Mutants of an antibody Fv directed against CsgC

The target is curli assembly protein CsgC from Salmonella arizonae: ALSNQITFITTQQGDIYTVIPQVILSEPCVCQVQILSVRNGTWGQSHTQQKQTLSLPANQPIELSRLSVNISSEDSVKIILTVSNGQSLHLSQQWPSSAR

The starting Fv, numbered sequentially along each chain, is the first template: VH: EVQLVESGGGLVQPGGSLRLSCAASGFTLSSYDMNWVRQAPGKGLEWVGEIEIGVRKPTTHYAESVKGRFTISRDDSKNSLYLQMNSLKTEDTAVYYCARVNFEPTYIDDDGREFDPWGQGTTVTVSS VL: DIVMTQTPLSLSVTPGQPASISCKSSQSYDDLLSKLGLNWVLQKPGQSPQRLIYEASYRYSGVPDRFSGSGSGTDFTLKISRVEAEDVGVYYCMQGIFSLTFGQGTKLEIK

In silico complex, binder last:
């Protein structure tokens, strides 16, 4: 079975970044998936959050809802995805990230 | 085997400058968000600033108490983080730590994140 | 600007007894942001700080299971179910995704 992992597929056009989270689970999960987008700029901090419960199959990459964000050179942005079943499964991953 | 080693501390007069170094081993420093944290004698921990991976370029953030006086940078060829401290004040007297203490990804690991030690710290004393 | 307030600032505990430390933030955007950014840090005497708990409730590898974290929103708690001599030190809660805010610290001593 494949290891549990979260990855992000990123494309850029100008200042617009499109980020597609991808999750692979070693076992099926009815999981709470949460996406947090946090922005820190010269004007201050803001964030958005999305939550949903998804039935995720095992051993295949599942694309989650894509995000489009406008990022200027002055802005700090992080996108954090969590996938949890409320028990033994808890994954989290940030974008941008060096980890795969 | 992750290690962080701070150096460059010393005695300096108010208004002076000092540059601290933090040598990283066991990981590629430019692939992580890095922080400077300080602790004045007998006091608690205080965040100084960070340099993060960033989306378009590395970005830095600073505590209000040091903004405009301190600059964080890194040298990828030496796998090292720096804190340039200018216009030093007696209130800047502290032990300075570098650390990977921000949110880090959960990998394939099942039992939680690896223990991330802080460095041993380097002491800065600002006094006339 | 978030302020993290710890209580108590000092604890004196008989070995084998439980200990509990509270950390309250001055504001929260939501439960997820607050939990994701909440860490507990221990500084033993004469040592560098070390992280114990991330994301409010998950132990770092090697941290004994007598340590547990909980909480949501603005209120977080670190519990030690049975205090041992090696647990002496100052405990800090630490909040943040971009920048960090530390609580004042709670000094744990053995009676």
């Amino acid at each position: 079975a494949l290891s549990n992992q979260i990855t992000f597929i990123t494309t850029q056009q100008g200042d617009i970044y499109t980020v597609i989270p991808q999750v692979i689970l070693s076992e099926p999960c009815v999981c709470q998936v949460q996406i947090l987008s946090v922005r820190n700029g010269t004007w201050g901090q803001s964030h958005t959050q999305q939550k949903q419960t998804l039935s995720l199959p095992a051993n295949q990459p599942i694309e989650l809802s894509r995000l489009s964000v406008n990022i200027s050179s002055e802005d700090s942005v992080k996108i954090i995805l969590t996938v949890s079943n409320g028990q033994s499964l808890h994954l989290s991953q940030q974008w941008p990230s060096s980890a795969r | 085997e992750v290690q962080l080693v701070e150096s460059g501390g010393g005695l300096v007069q108010p208004g002076g400058s000092l540059r601290l170094s933090c040598a990283a081993s066991g990981f590629t420093l430019s692939s992580y968000d890095m922080n400077w944290v300080r602790q004045a004698p007998g006091k608690g921990l205080e965040w100084v600033g960070e340099i993060e991976i960033g989306v378009r370029k590395p970005t830095t953030h600073y505590a209000e108490s040091v903004k405009g006086r301190f600059t964080i940078s890194r040298d990828d060829s030496k796998n090292s983080l720096y804190l340039q401290m200018n216009s030093l004040k007696t209130e800047d007297t502290a032990v300075y730590y570098c650390a990977r203490v921000n949110f880090e990804p959960t990998y394939i690991d099942d039992d939680g994140r690896e223990f991330d030690p802080w460095g041993q710290g380097t002491t800065v004393t600002v006094s006339s | 600007d978030i302020v993290m307030t710890q209580t108590p600032l000092s604890l004196s505990v008989t070995p084998g007894q439980p200990a509990s430390i509270s950390c309250k933030s001055s504001q929260s955007y939501d439960d997820l942001l607050s939990k994701l950014g909440l860490n507990w840090v221990l500084q033993k005497p004469g040592q560098s700080p070390q992280r114990l708990i991330y994301e409010a409730s998950y132990r770092y590898s090697g941290v004994p299971d007598r340590f547990s974290g909980s909480g949501s929103g603005t209120d977080f708690t670190l519990k030690i179910s049975r205090v041992e001599a090696e647990d002496v030190g100052v405990y800090y809660c630490m909040q943040g995704i971009f920048s960090l805010t530390f609580g004042q610290g709670t000094k744990l001593e053995i009676k």

All structures and effects on binding reported here are computed rather than measured.

The first mutant has tyrosine in place of heavy Ser31, methionine in place of heavy Asp33 and glutamine in place of heavy Thr59, and its predicted affinity falls sharply. In the template, these residues respectively touch target Ser98, form a salt bridge with target Lys78 and hydrogen-bond to target Ser76. The mutant cannot be placed reliably on the target. Losing the charge pair is a plausible cause, although the three effects cannot be separated.

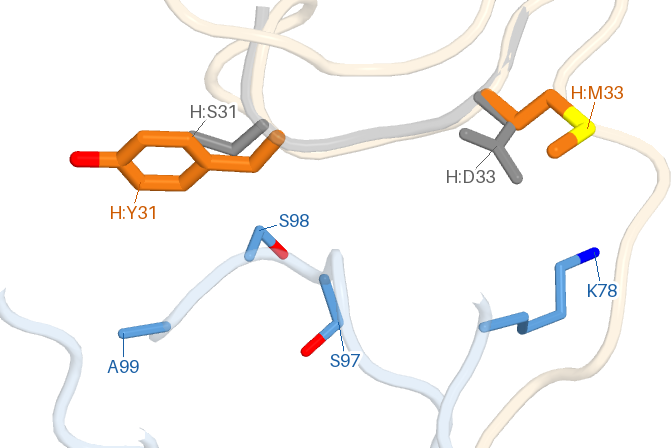
Heavy Tyr31 and Met33 with target Lys78 and Ser98, showing old side chains in gray, new ones in orange and target residues in blue. Throughout, dashed lines are the polar contacts of just the one model drawn; the description keeps to bonds found in a majority of the models.

Leucine in place of heavy Phe103, with serine in place of both heavy Pro105 and Ile108, is predicted to be neutral. In this CDR-H3 mutant, the leucine keeps the phenylalanine's contact with target Ile80 but not Gln94, and heavy residue 108 moves from target Ser3 to Leu89. Heavy Ser105 pairs with the backbone of target Ser92 as heavy Thr106 ceases to, suggesting an even exchange.

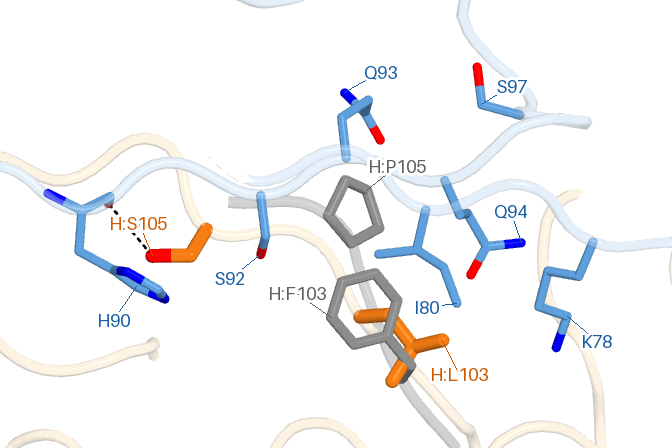
Heavy Leu103 and Ser105 with target Ile80, His90, Ser92 and Gln94.

Computed binding holds steady with histidine in place of heavy Lys57, serine in place of heavy Asn102 and asparagine in place of light Leu33. Neither heavy position has much contact to lose. The polar asparagine gives up most of the leucine's packing against target Leu36 and His47, perhaps offset by a new salt bridge from heavy Glu52 to target Lys78.

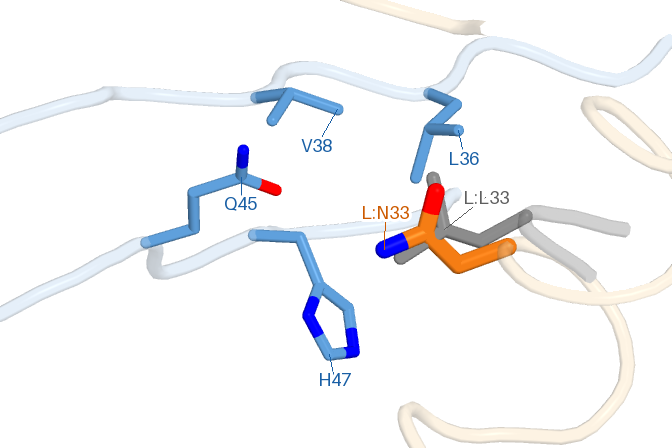
Light Asn33 with target Leu36, Val38, Gln45 and His47.

Proline in place of heavy Val55 and serine in place of heavy Tyr107 leave predicted affinity essentially unchanged. The proline, in CDR-H2, occupies the same patch as the valine, formed by target Tyr17, Ile71, Trp95 and Pro96, which appears to accept either compact nonpolar residue. The serine touches target Asn4, whereas the tyrosine has no consistent partner.

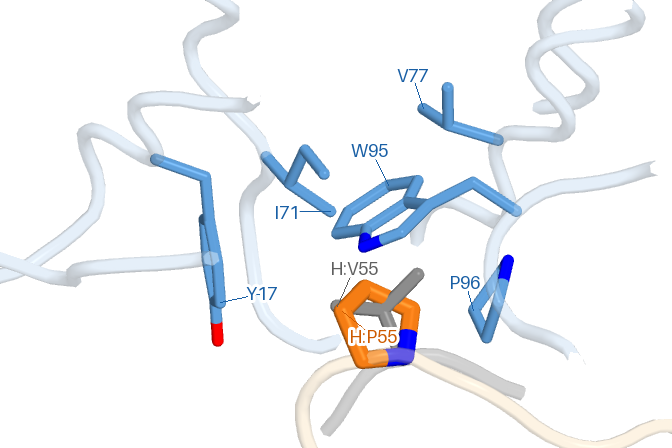
Heavy Pro55 with target Tyr17, Ile71, Trp95 and Pro96.

With serine in place of heavy Ile108 and arginine in place of light Tyr58, computed binding stays about level. The serine leaves target Ser3, and the arginine, in CDR-L2, reproduces neither the tyrosine's hydrogen bond to target His90 nor its packing there. The Fv shifts, and new heavy-chain contacts with target Lys78, Ser98 and Arg100 may compensate.

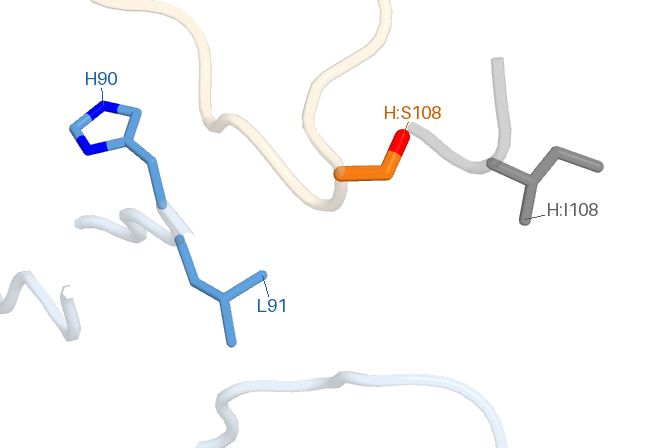
Heavy Ser108 with target His90 and Leu91.

A mutant carrying histidine in place of heavy Arg56, glutamine in place of heavy Thr106 and methionine in place of heavy Tyr107 is predicted to be neutral. The histidine lacks the arginine's salt bridge to target Asp15, but keeps the bond to the target Ile71 backbone and adds one to Tyr17. The glutamine still bonds to target Ser92, and the methionine reaches target Ser98. Gains and losses seem to balance.

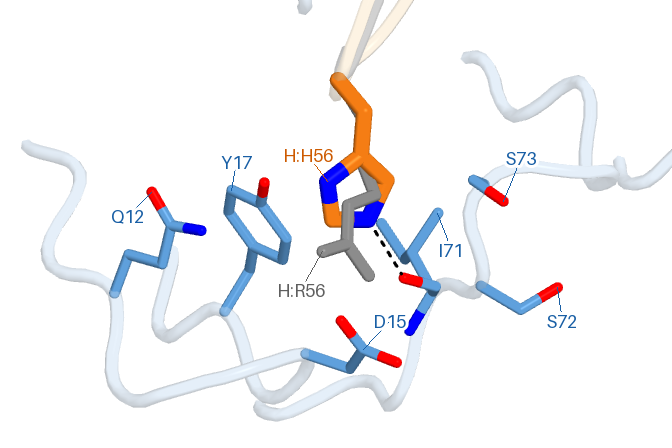
Heavy His56 with target Asp15, Tyr17 and Ile71.

Histidine in place of heavy Thr106, serine in place of light Leu32 and tyrosine in place of light Leu33 preserve predicted affinity. In CDR-L1, the serine replaces packing against target Gln34 and Gln49 with hydrogen bonds to both and to Lys51, a chemistry suited to these polar residues. The tyrosine keeps target Leu36 covered and bonds to Gln45. Heavy residue 106 switches its backbone partner from target Ser92 to His90.

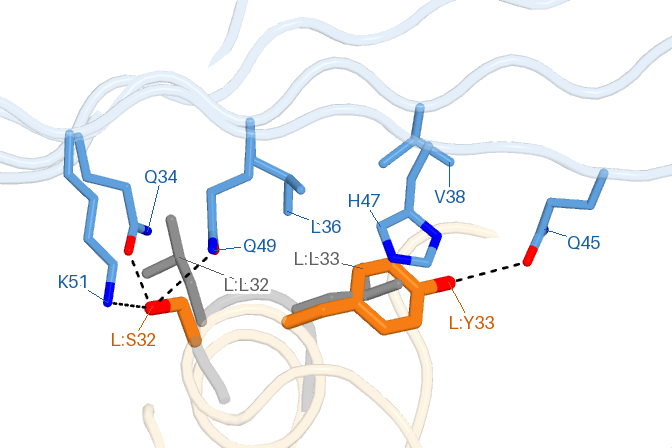
Light Ser32 and Tyr33 with target Gln34, Leu36, Gln45, Gln49 and Lys51.

The combination of serine in place of heavy Glu52, proline in place of heavy Val55 and asparagine in place of light Asp30 has little effect on computed binding. The short serine loses the glutamate's hydrogen bond to target Ser76, while the proline stays on the nonpolar patch. The asparagine still lies against target His47, but redirects the aspartate's hydrogen bond from there to target Gln49.

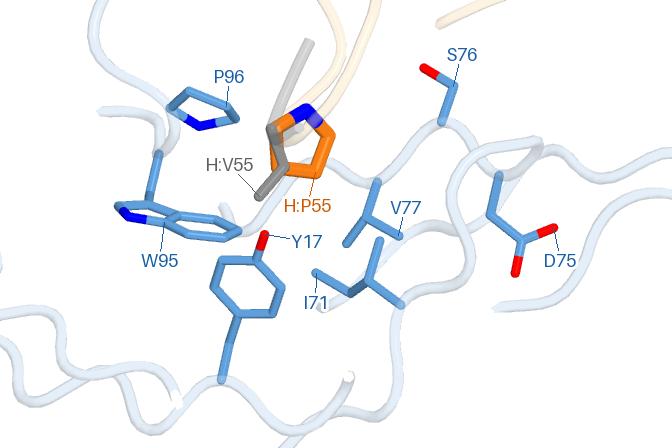
Heavy Pro55 with target Ile71, Val77, Trp95 and Pro96.

When methionine in place of heavy Gly54 accompanies asparagine in place of light Asp30, predicted affinity falls. The glycine only grazes target Pro96, whereas the methionine lies across target Ser76, Val77 and Lys78. The asparagine again bonds to target Gln49, but CDR-L1 loses packing against target His47 and Leu36. Since the preceding mutant tolerates the asparagine, bulk at the glycine position is the likelier cause.

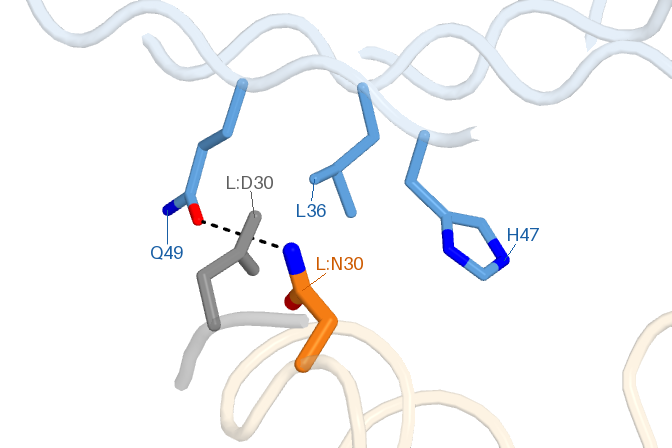
Light Asn30 with target Leu36, His47 and Gln49.

With valine in place of heavy Arg113, histidine in place of light Tyr29 and leucine in place of light Phe98, computed binding goes up slightly, and this mutant becomes the template. The valine and histidine have no lasting contacts, where their predecessors brush target Ser92 and rest against target His47, respectively. The leucine, in CDR-L3, leaves the phenylalanine's site around target Val38 and Lys78 for Gln45 and His47. Heavy Glu52 gains a salt bridge to target Lys78, but the contacts do not clearly explain the small improvement.

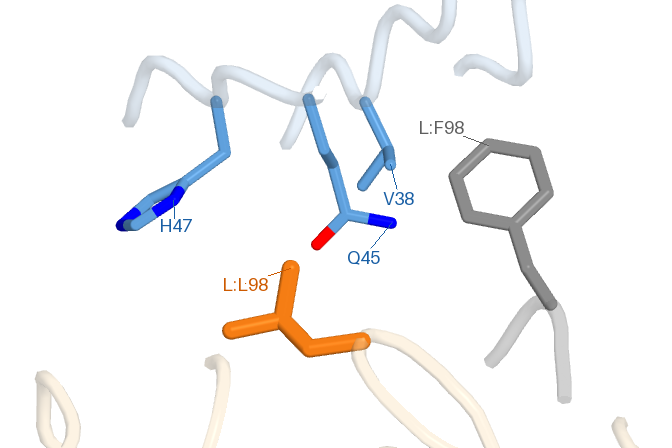
Light Leu98 with target Val38, Gln45 and His47.

Asparagine in place of light Asp30 and glutamate in place of light Leu33 are together predicted to be beneficial, and both enter the template. The asparagine settles against target Gln49, which the aspartate only skims in this background. The glutamate retains the leucine's packing against target Leu36 and His47 and adds a hydrogen bond to the latter. Its methylene groups and carboxylate may suit this mixed surface, although a new salt bridge from heavy Glu50 to target Lys78, replacing that of heavy Glu52, could also matter.

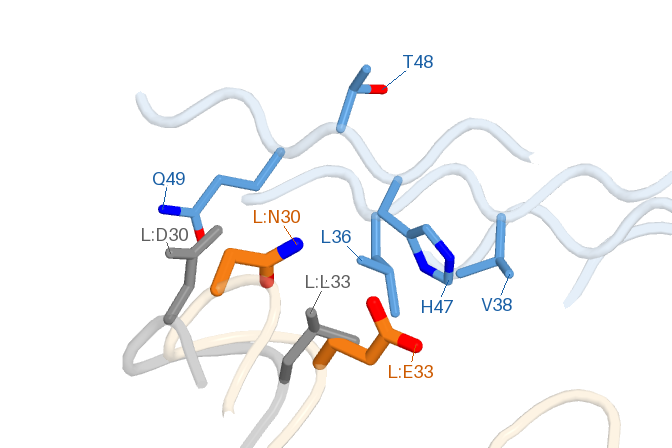
Light Glu33 and Asn30 with target Leu36, His47 and Gln49.

On introducing histidine in place of heavy Thr59, serine in place of light Glu55 and tyrosine in place of light Leu98, computed binding goes down. The serine loses the glutamate's hydrogen bonds to target His90 and Ser92. The leucine sits against target Val38, Ser76 and Lys78 in this template, but the tyrosine turns toward target His47. These losses apparently outweigh the histidine's closer contacts with target Glu74 through Ser76.

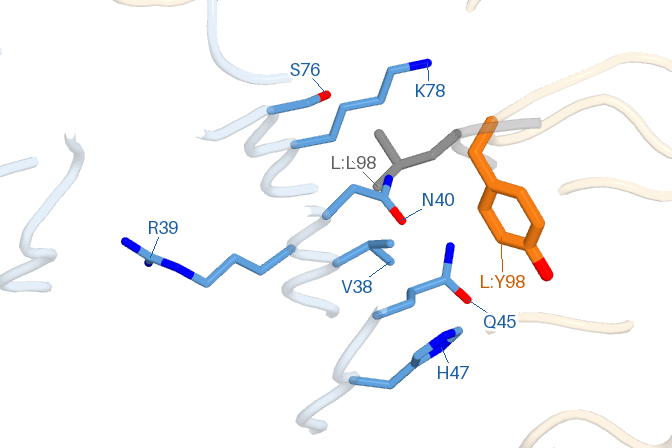
Light Tyr98 with target Val38, His47, Ser76 and Lys78.

Pairing asparagine in place of heavy Lys57 with glutamine in place of heavy Thr106 is predicted to be deleterious. The lysine here forms a salt bridge with target Glu74, which asparagine cannot make, and heavy Glu50 also loses its bridge to target Lys78. The glutamine remains bonded to target Ser92 and was tolerated earlier. The lost charge pairs may therefore be responsible, although the lysine's value seems to depend on the template.

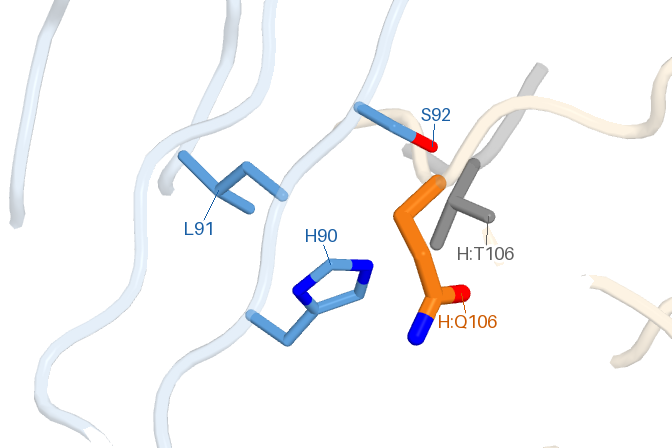
Heavy Gln106 with target His90, Leu91 and Ser92.

For a mutant with threonine in place of both heavy Phe103 and light His29, and tyrosine in place of light Leu36, predicted affinity falls steeply. In the template, the phenylalanine and leucine converge on target Ile80, and the histidine touches target His47. No reliable complex emerges for the mutant. Shrinking one partner of target Ile80 while enlarging the other may spoil their nonpolar fit.

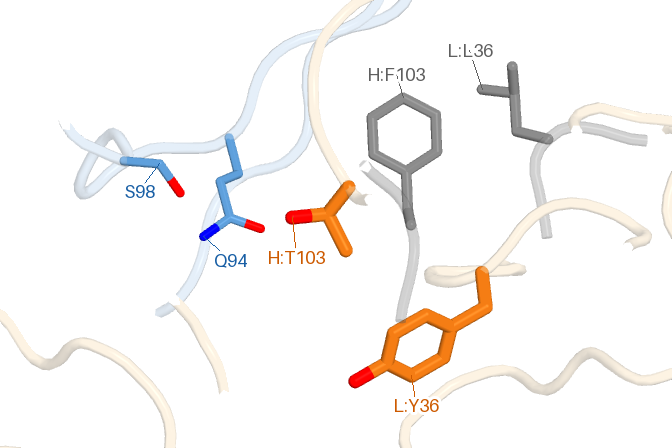
Heavy Thr103 and light Tyr36 with target Gln94 and Ser98.

With tyrosine in place of light Asn30, glutamine in place of light Leu32 and aspartate in place of light Leu98, computed binding goes down markedly. The tyrosine moves from target Gln49 to Leu36 and His47, and the glutamine forfeits all the leucine's contacts with target Gln34, Ile35, Leu36 and Gln49. The aspartate abandons target Val38, Ser76 and Lys78 for hydrogen bonds to Asn40 and Gln45, which seem a poor substitute for packing.

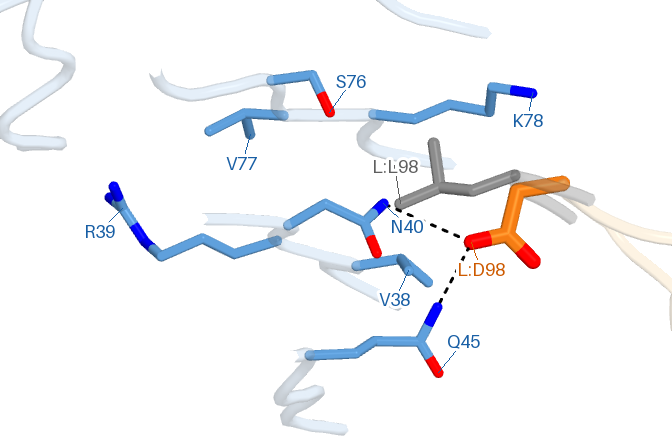
Light Asp98 with target Val38, Asn40, Gln45 and Lys78.

When the Fv carries proline in place of heavy Val55, serine in place of heavy Pro105 and phenylalanine in place of light Leu98, predicted affinity rises, and all three mutations join the template. The new proline keeps the valine's contacts, and the restored phenylalanine adds target Val77 to the leucine's. Unlike the proline it replaces, the serine has a backbone NH and a hydroxyl, and it bonds to target Ser92 through both backbone and side chain. Closer pairing of CDR-H3 with this strand is a plausible source of the gain, but no mutation is tested alone.

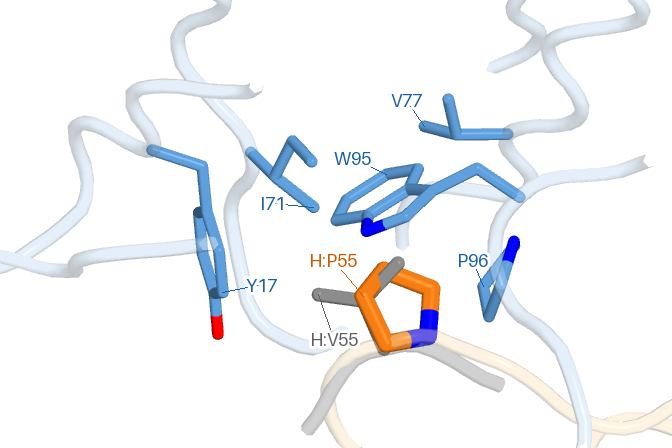
Heavy Pro55 with target Tyr17, Ile71, Val77, Trp95 and Pro96.

Methionine in place of heavy Arg56, threonine in place of light His29 and leucine in place of light Glu33 are jointly predicted to be deleterious. The methionine retains only target Tyr17, losing the salt bridge to Asp15 and the bond to the Ile71 backbone. Both light positions release target His47. An earlier mutant tolerates losing the same salt bridge, so the wider loss of contacts probably matters more than charge alone.

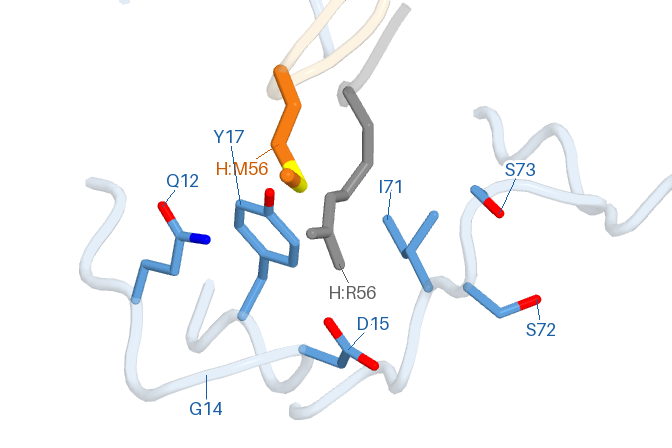
Heavy Met56 with target Asp15, Tyr17, Ile71 and Ser73.

With histidine in place of heavy Lys57, glutamine in place of heavy Phe103 and glutamate in place of light Leu32, computed binding goes down greatly. The histidine, tolerated earlier, leaves target Ser73. The glutamine loses the phenylalanine's packing against target Lys78, Ile80 and Gln94 along with its backbone bonds, and heavy Ser105 loses its backbone pairing with target Ser92. The glutamate touches only target Lys51. Making two well-packed nonpolar residues polar is the probable cause.

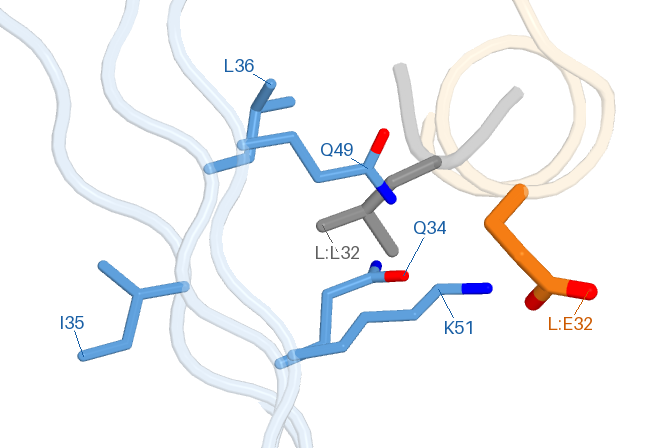
Light Glu32 with target Gln34, Ile35, Leu36, Gln49 and Lys51.

The best design carries heavy Pro55, Ser105 and Val113 and light His29, Asn30 and Glu33. Its interface is modelled with confidence, and its predicted affinity is far above that of the starting Fv: VH: EVQLVESGGGLVQPGGSLRLSCAASGFTLSSYDMNWVRQAPGKGLEWVGEIEIGPRKPTTHYAESVKGRFTISRDDSKNSLYLQMNSLKTEDTAVYYCARVNFESTYIDDDGVEFDPWGQGTTVTVSS VL: DIVMTQTPLSLSVTPGQPASISCKSSQSHNDLESKLGLNWVLQKPGQSPQRLIYEASYRYSGVPDRFSGSGSGTDFTLKISRVEAEDVGVYYCMQGIFSLTFGQGTKLEIK

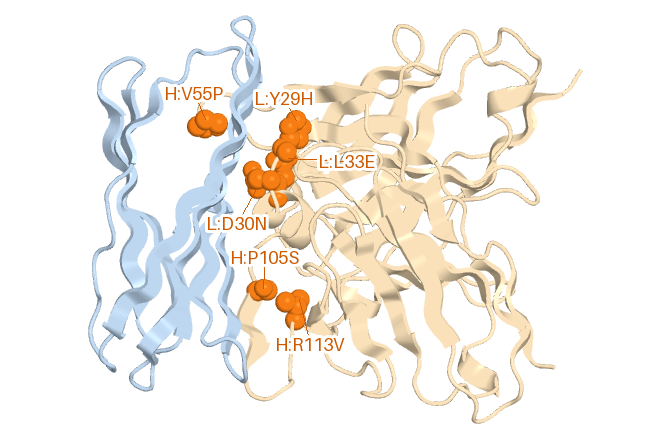
The final complex, with the target in pale blue, the Fv in pale orange and side chains that differ from the start as orange spheres.

The predictions favor nonpolar side chains across the target's strands: heavy Phe103 and light Leu36 around target Ile80, light Phe98 between target Val38 and Lys78, and light Leu32 beside target Gln34 and Leu36. Heavy position 55 suits a compact proline or valine against target Tyr17 and Trp95. In CDR-H3, the favored arrangement includes Ser105 and pairs the backbone with target residues from Ser88 to Gln94.

The favored polar contacts join heavy Asp33 to target Lys78, heavy Arg56 to target Asp15 and the Ile71 backbone, light Glu33 to target His47, and light Glu55 to target His90 and Ser92. Leucine appears tolerable at heavy 103 and light 98, as do histidine at heavy 56 and serine at light 32. The predictions disfavor polar residues at heavy 103, glutamine or glutamate at light 32, aspartate or tyrosine at light 98, added bulk at heavy 54 or light 36, and removal of the acids at heavy 33 or light 55. Because every mutant combines mutations, each of these preferences is an inference.